# A nanobody interface with sulfurtransferase TusA

Target, sulfurtransferase TusA: MSMQVAKTLDLKGLSCPLPIVKTAQAIKELASGQLIEALATDPGSVADFNAWCRSTGNELVEQTEQDGVFRFVIRKK

Starting nanobody, numbered sequentially along the chain: EVQLAESGGGLVEPGGSLRLSCAASGRVSSVFSVGWGRQAPGKQRELVATILFYGRIHYVDSVKGRFTISRDNAKNTVYLQMNSLKPEDTAVYYCNAFTFDPEDDLRESWGQGTQVTVSS

Modelled complex:
């Protein structure tokens, strides 16, 4: 079975700290174990999502980049 | 929640410097990010400098190399050192914080603002 995300956030065009702040707000709506997908264009988001996941216990399951868009898939702890 | 109080604004000539201070009180341990925004006359408020709780710092391009944000954790105070000021920097500067409360609710807080005027 492919992974199914519960919610996808379009954060393209947003700058620090908005991509991570909006993701942190949205993930509260999810149940433990569910996935949220975030699409961002700010290169600083790579460090932000990694650090945020490490400090909160949420799992960064996927991180990819295509055509200047960074894609993060995060599992709520 | 967190309370924010700014100081340090004033009138300065182009090329001059100012240092803004933002004292934070209340539930400061819940701070996710703290920083500075500004609102020029007739413009929307914009964030210009931010420190994340894990230490990452971000500046908008228009202030890079001229503004420096820093934090004194012992005093729960955030500073904005503004050098090489231009008339375009004229604005009300606001301290900003994003915090998470015990229920993991995200909250945004702004201070009262301090006027910075750069004029000959």
């Amino acid at each position: 079975m492919s992974m199914q995300v519960a919610k996808t956030l379009d954060l393209k065009g947003l700058s620090c700290p908005l991509p991570i702040v909006k993701t942190a707000q949205a993930i509260k709506e999810l149940a433990s174990g569910q996935l949220i997908e975030a699409l961002a264009t700010d290169p600083g988001s790579v460090a932000d999502f990694n650090a945020w996941c490490r400090s909160t216990g949420n799992e960064l399951v996927e991180q990819t980049e295509q055509d200047g868009v960074f894609r993060f898939v995060i599992r709520k702890k | 929640e967190v309370q924010l109080a700014e100081s340090g604004g004033g009138l300065v000539e182009p090329g001059g410097s100012l240092r803004l201070s933002c004292a934070a009180s209340g539930r400061v341990s819940s701070v996710f990010s703290v920083g500075w925004g500004r609102q020029a006359p007739g413009k929307q408020r914009e964030l210009v400098a931010t420190i994340l709780f894990y230490g990452r710092i971000h500046y908008v391009d228009s202030v890079k190399g001229r503004f420096t944000i820093s934090r004194d954790n012992a005093k729960n105070t955030v500073y904005l050192q503004m050098n090489s000021l231009k008339p375009e920097d004229t604005a009300v500067y606001y301290c900003n914080a994003f915090t998470f409360d015990p229920e993991d609710d995200l909250r945004e807080s702004w201070g009262q603002g301090t006027q910075v005027t750069v004029s000959s």

All structures and outcomes here are model predictions, and none was measured in an experiment.

## The surface around TusA Pro17 and Asp48

Step 1 changed the nanobody's arginine 56 to leucine and phenylalanine 98 to glycine, and the calculation strongly disfavored the pair. Arg56 in CDR2 had formed a salt bridge with target Asp48 and rested against Gly44, while Phe98 in CDR3 had covered target Pro17 and Val21. The variant could not be placed reliably on TusA. Losing the charge, the ring or both may have been responsible. The starting design remained the template, the best design so far and the basis for the next step.

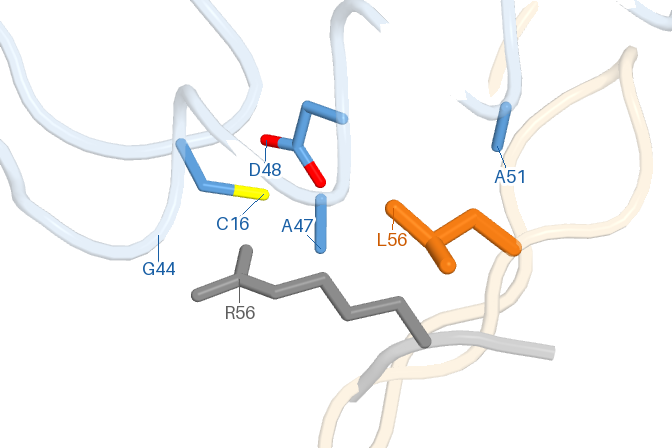
Arginine 56 to leucine near target Cys16, Gly44, Ala47, Asp48 and Ala51, with the old side chain gray, the new one orange and target residues blue. These views use one predicted model apiece and draw its polar contacts as dashes; a bond that most other predictions lack is treated as absent in the text.

Step 2 combined serine 33 to aspartate, leucine 52 to phenylalanine and phenylalanine 100 to arginine, and was far less likely to bind, by the model. Ser33 in CDR1 and Leu52 in CDR2 had only grazed the target around Pro17, and Phe100 in CDR3 had lain on target Ala24. No dependable complex emerged, perhaps because two new charges and extra bulk suited this largely nonpolar surface poorly.

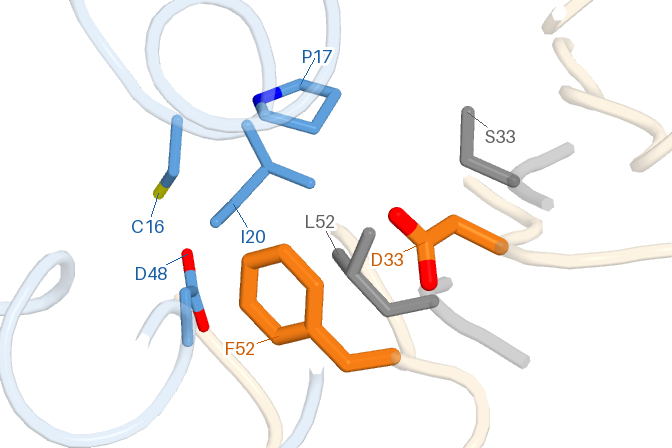
Leucine 52 to phenylalanine and serine 33 to aspartate, with target Cys16, Pro17, Ile20 and Asp48.

Serine 33 to methionine and threonine 50 to phenylalanine, in step 3, were disfavored. Both original side chains were small and faced target Pro17, with Thr50 of CDR2 packed against it. The variant's position was uncertain, so crowding is only a possible explanation.

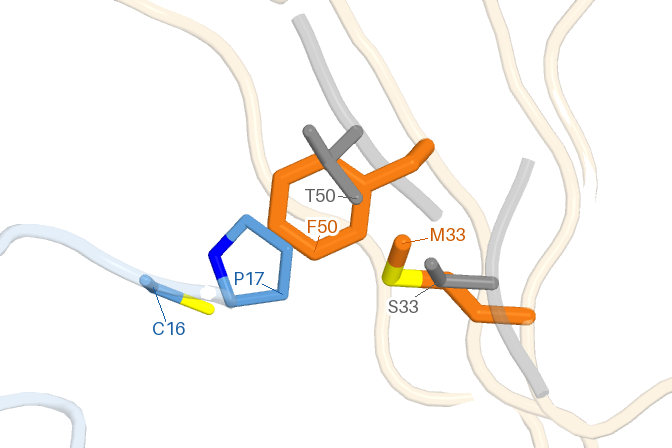
Threonine 50 to phenylalanine and serine 33 to methionine, with target Cys16 and Pro17.

In step 4, phenylalanine 53 to glycine, arginine 56 to histidine and aspartate 104 to asparagine left the prediction about level. Gly53 gave up the contact with target Ser55. His56 replaced the salt bridge to target Asp48 with a hydrogen bond and touched Ala47 and Ala51, while Asn104 in CDR3 hydrogen-bonded to target Gln25 and leaned on Lys28. Gains and losses may have cancelled, and the template was kept.

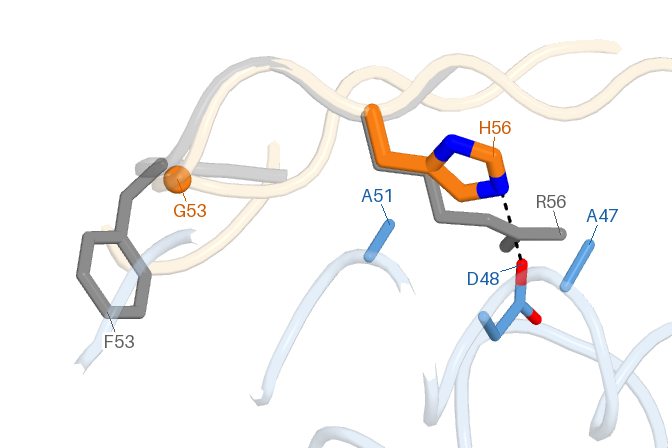
Arginine 56 to histidine and phenylalanine 53 to glycine, with target Ala47, Asp48 and Ala51 and the old binder overlaid on the new pose.

Step 5 introduced serine 33 to proline, phenylalanine 98 to proline and phenylalanine 100 to isoleucine, a set the calculation heavily disfavored. The rings that had covered target Pro17, Val21 and Ala24 were gone, and the model found no convincing arrangement. Proline restricts the backbone and lacks an amide hydrogen, so the loops may also have been distorted.

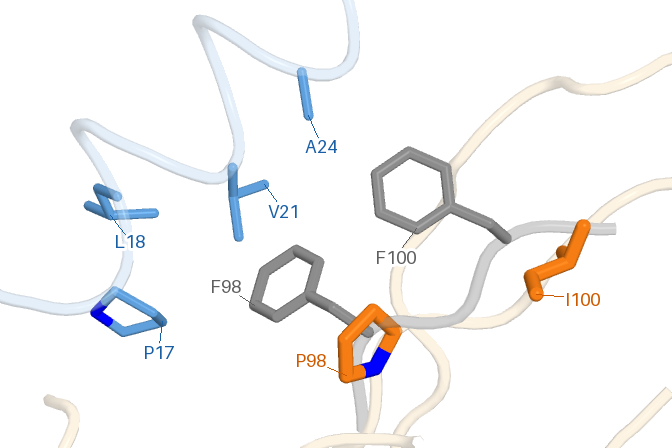
Phenylalanine 100 to isoleucine and phenylalanine 98 to proline, overlaid on the earlier pose, with target Pro17, Leu18, Val21 and Ala24.

## The helix carrying TusA Val21 and Lys28

Step 6 made one substitution, aspartate 104 to tyrosine, and the calculation strongly favored it. Local contacts did not explain the size of the effect, since both side chains only brushed target Lys28. Elsewhere, binder Ser33, Thr50 and Phe53 gained contacts with target Pro17, Cys16 and Ala51, respectively, while Arg56 lost its packing on Asp48 and Phe100 its packing on Ala24. This variant became the template.

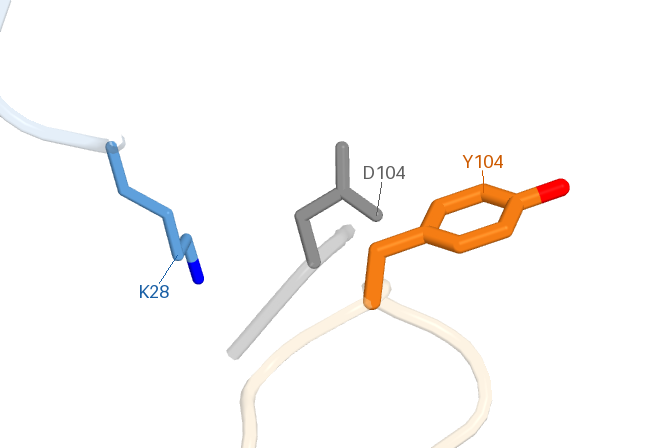
Aspartate 104 to tyrosine beside target Lys28.

With phenylalanine 32 to histidine, tyrosine 54 to phenylalanine and phenylalanine 100 to isoleucine, step 7 was more likely to bind, by the model. His32 in CDR1 surrendered the old ring's packing on target Ile20, Val21 and Trp52. Phe54 in CDR2, lacking the hydroxyl, lost hydrogen bonds to target Ala47 and Asp48 but lay against Ile20, Ala51, Trp52 and Ser55. Ile100 reached target Ala24, Gln25 and Lys28, where Phe100 had no longer made stable contact. The new packing may have outweighed the lost polar interactions, which included binder Asp105's salt bridge to Lys28. All three substitutions entered the template, their separate contributions unknown.

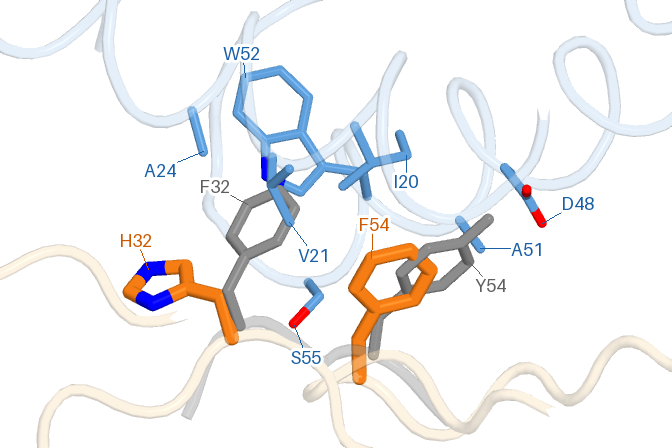
Tyrosine 54 to phenylalanine and phenylalanine 32 to histidine, with target Ile20, Val21, Ala24, Asp48, Ala51, Trp52 and Ser55 and the old binder overlaid on the new pose.

The calculation disfavored step 8, phenylalanine 98 to isoleucine with tyrosine 104 to histidine. Phe98 had spanned target Pro17, Leu18 and Val21, whereas Ile98 reached only Val21. His104 retained the contacts that Tyr104 by then made, a backbone hydrogen bond to target Gln25 and packing on Lys28. Reduced coverage at position 98 was therefore the more plausible cause, although it was not tested alone.

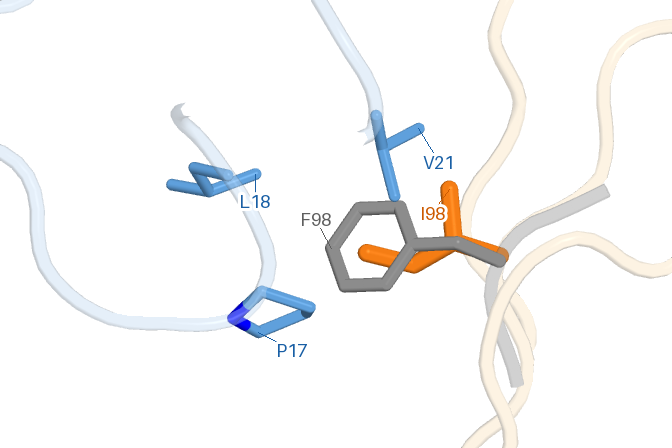
Phenylalanine 98 to isoleucine, with target Pro17, Leu18 and Val21.

Step 9 changed aspartate 105 to asparagine and leucine 106 to valine in CDR3, and the pair was favored. Asp105 had scarcely reached target Gln25, while neutral Asn105 hydrogen-bonded to Lys28. The shorter Val106 kept target Gln25 but released Val21 and Lys22. The nanobody also shifted, bringing its His32 onto target Ile20 and its Phe53 onto Ala51 and Ser55, while its Phe54 left Ile20 and Trp52. The benefit may have come from this reseating as much as from the new bond. Both substitutions were carried into the template.

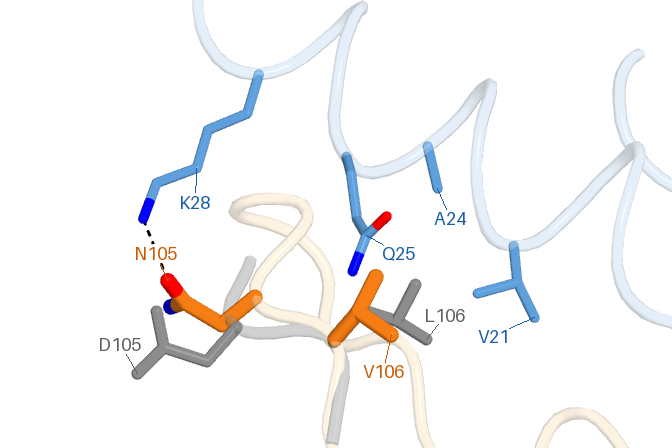
Leucine 106 to valine and aspartate 105 to asparagine, with target Val21, Ala24, Gln25 and Lys28 and the old binder overlaid on the new pose.

Histidine 32 to arginine, threonine 50 to isoleucine and glutamate 103 to asparagine made step 10 much less likely to bind, by the model. Arg32 moved from target Ile20 to Val21 and put its positive charge near Lys28, a probable source of repulsion. Ile50 kept target Cys16 but lost Pro17, and Asn103 in CDR3 lost the glutamate's faint contact with Lys28. The binder shifted as well, making blame hard to assign.

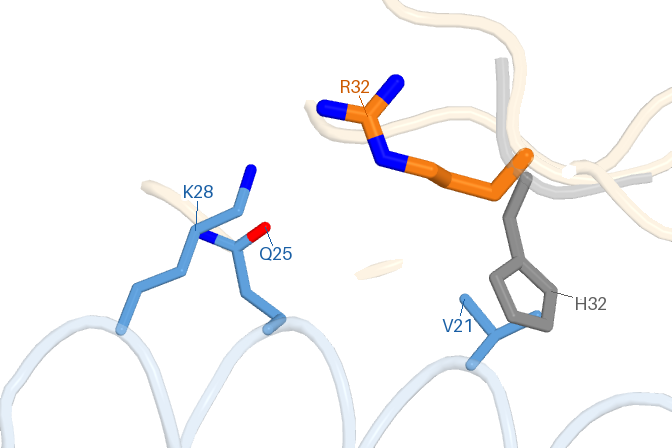
Histidine 32 to arginine, with target Val21, Gln25 and Lys28 and the old binder overlaid on the new pose.

## The CDR2 face and the CDR3 tip

Step 11, histidine 58 to leucine in CDR2, was disfavored. Either side chain packed on target Cys16, but with leucine, binder Thr50 lost Cys16 and binder Leu52 lost Asp48. The flat histidine ring may have helped to seat its neighbors.

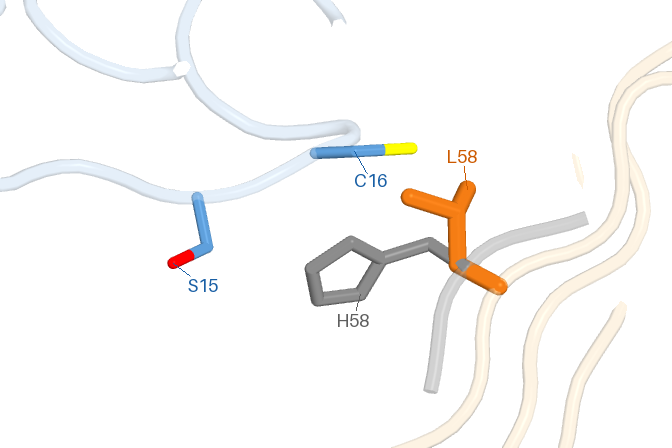
Histidine 58 to leucine, with target Ser15 and Cys16.

Step 12 brought together valine 28 to threonine, phenylalanine 54 to tyrosine and tyrosine 104 to aspartate, and was less likely to bind, by the model. Binder position 28 in CDR1 had no lasting target contact either way. Tyr54 kept its packing and added hydrogen bonds to target Asp48. In the template, Tyr104 lay against target Ala24, Ile27, Lys28, Trp52 and Lys76 and hydrogen-bonded to Asn58. Asp104 kept that bond but packed only on Ile27 and Lys28, suggesting that polar bonds could not make up for the lost surface.

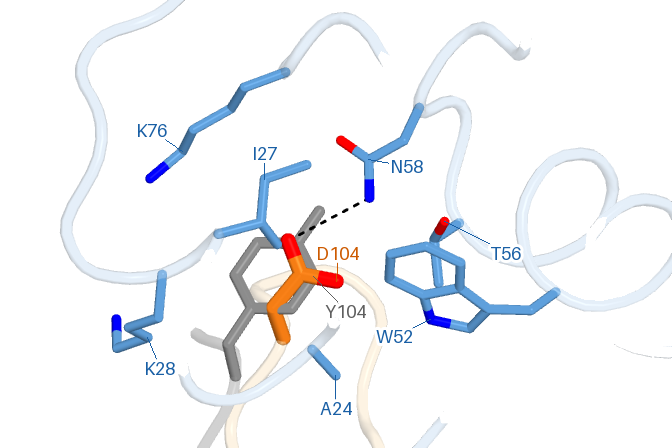
Tyrosine 104 to aspartate, with target Ala24, Ile27, Lys28, Trp52, Thr56, Asn58 and Lys76.

Tyrosine 104 to methionine, alone in step 13, was neither favored nor disfavored. Met104 made no hydrogen bond to target Asn58 but packed on Ile27, Lys28, Trp52 and Thr56. A large, uncharged side chain thus seemed to matter more than the bond or the ring. The template kept tyrosine.

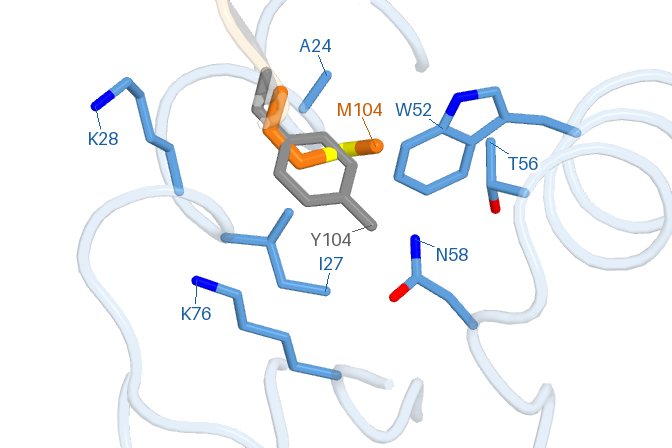
Tyrosine 104 to methionine, with target Ala24, Ile27, Lys28, Trp52, Thr56, Asn58 and Lys76.

In step 14, phenylalanine 53 to valine, phenylalanine 54 to tyrosine and isoleucine 100 to asparagine were strongly disfavored. The two rings had covered target Ala47, Asp48, Ala51 and Ser55, and Ile100 had sat on Ala24. No trustworthy placement was found. Because even glycine at 53 and tyrosine at 54 had been compatible with earlier complexes, the polar Asn100 was a suspect, though an unconfirmed one.

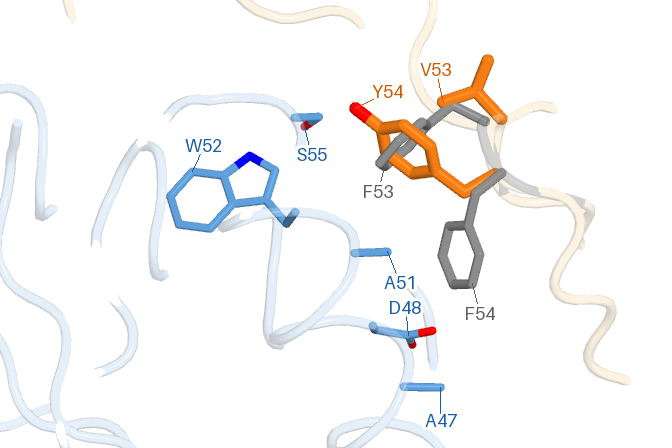
Phenylalanine 54 to tyrosine and phenylalanine 53 to valine, overlaid on the earlier pose, with target Ala47, Asp48, Ala51, Trp52 and Ser55.

## The patch at TusA Cys16

Step 15 comprised histidine 32 to tryptophan, serine 33 to glycine and leucine 52 to alanine, and was far less likely to bind, by the model. Trp32 kept target Ile20 and added Trp52, but Gly33 lost Pro17, and Ala52 lost Asp48 and hardly reached Cys16. Binder Phe53 also came away from target Ala51 and Ser55. A new salt bridge from binder Arg56 to target Asp42 apparently did not offset the thinner packing.

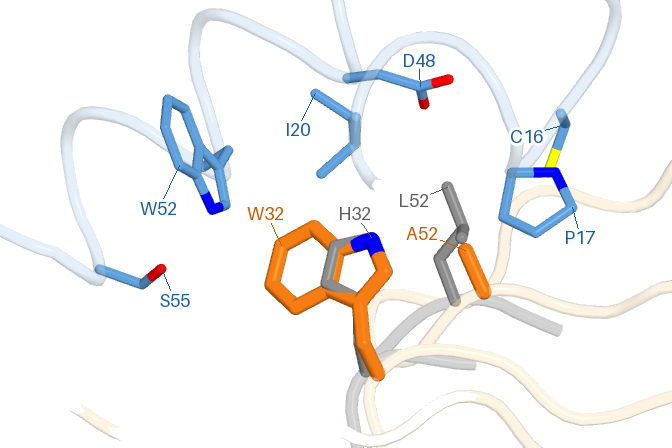
Histidine 32 to tryptophan and leucine 52 to alanine, with target Cys16, Pro17, Ile20, Asp48, Trp52 and Ser55.

Threonine 50 to tryptophan, step 16, was sharply disfavored by the calculation. Both residues touched target Cys16 and Pro17, so the contacts alone did not account for this. Together with the phenylalanine and isoleucine variants, the result suggested little room for a larger side chain here.

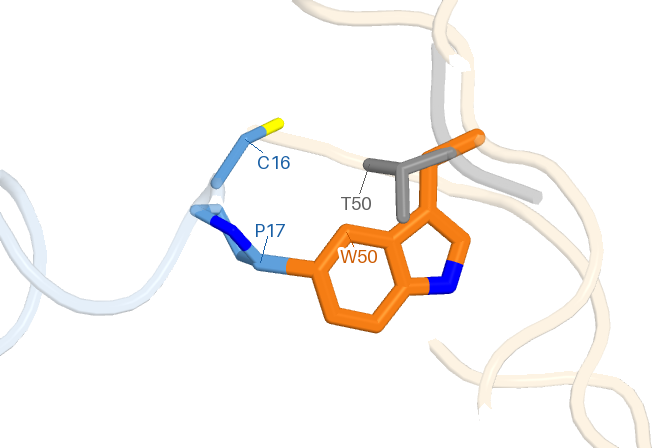
Threonine 50 to tryptophan, with target Cys16 and Pro17.

## The interface as a whole

The best design overall was the template from step 9, carrying His32, Phe54, Ile100, Tyr104, Asn105 and Val106. By the model it was far more likely to bind than the start, and its interface was predicted with confidence.

Final nanobody: EVQLAESGGGLVEPGGSLRLSCAASGRVSSVHSVGWGRQAPGKQRELVATILFFGRIHYVDSVKGRFTISRDNAKNTVYLQMNSLKPEDTAVYYCNAFTIDPEYNVRESWGQGTQVTVSS

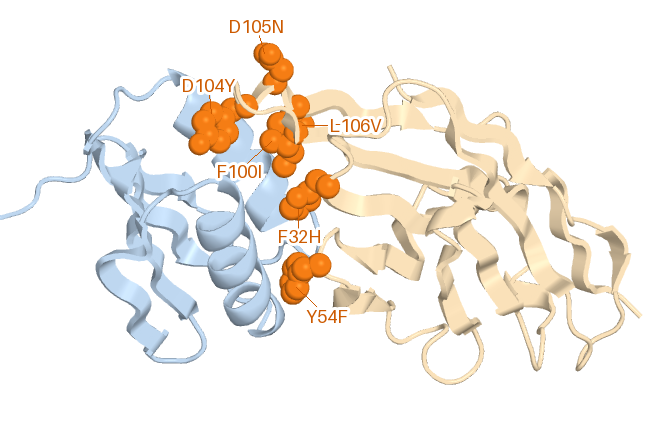
The final complex, with TusA pale blue, the nanobody pale orange and side chains that differ from the start as orange spheres.

The predictions favored a large, uncharged side chain at binder position 104, tyrosine or methionine, against target Ile27, Lys28 and Trp52. Around target Cys16 and Pro17 they favored keeping binder Thr50 and His58, both supported by single substitutions.

Evidence for the other positions came from combined changes. The favored pattern placed binder Phe98 over target Pro17, Leu18 and Val21, with a small Ser33 and an aliphatic Leu52 nearby, His32 on Ile20 and a nonpolar Ile100 on Ala24. Binder rings at 53 and 54 covered the target helix around Ala51, and Val106 met target Gln25. The target's charges had polar partners, binder Arg56 for Asp48 and Asn105 for Lys28.

The predictions argued most clearly against bulk at binder position 50 and aspartate at 104. More tentatively, they disfavored removing the ring at 98, shrinking 33 and 52 together, putting a polar or charged residue at 100, and placing a positive charge at 32 near target Lys28.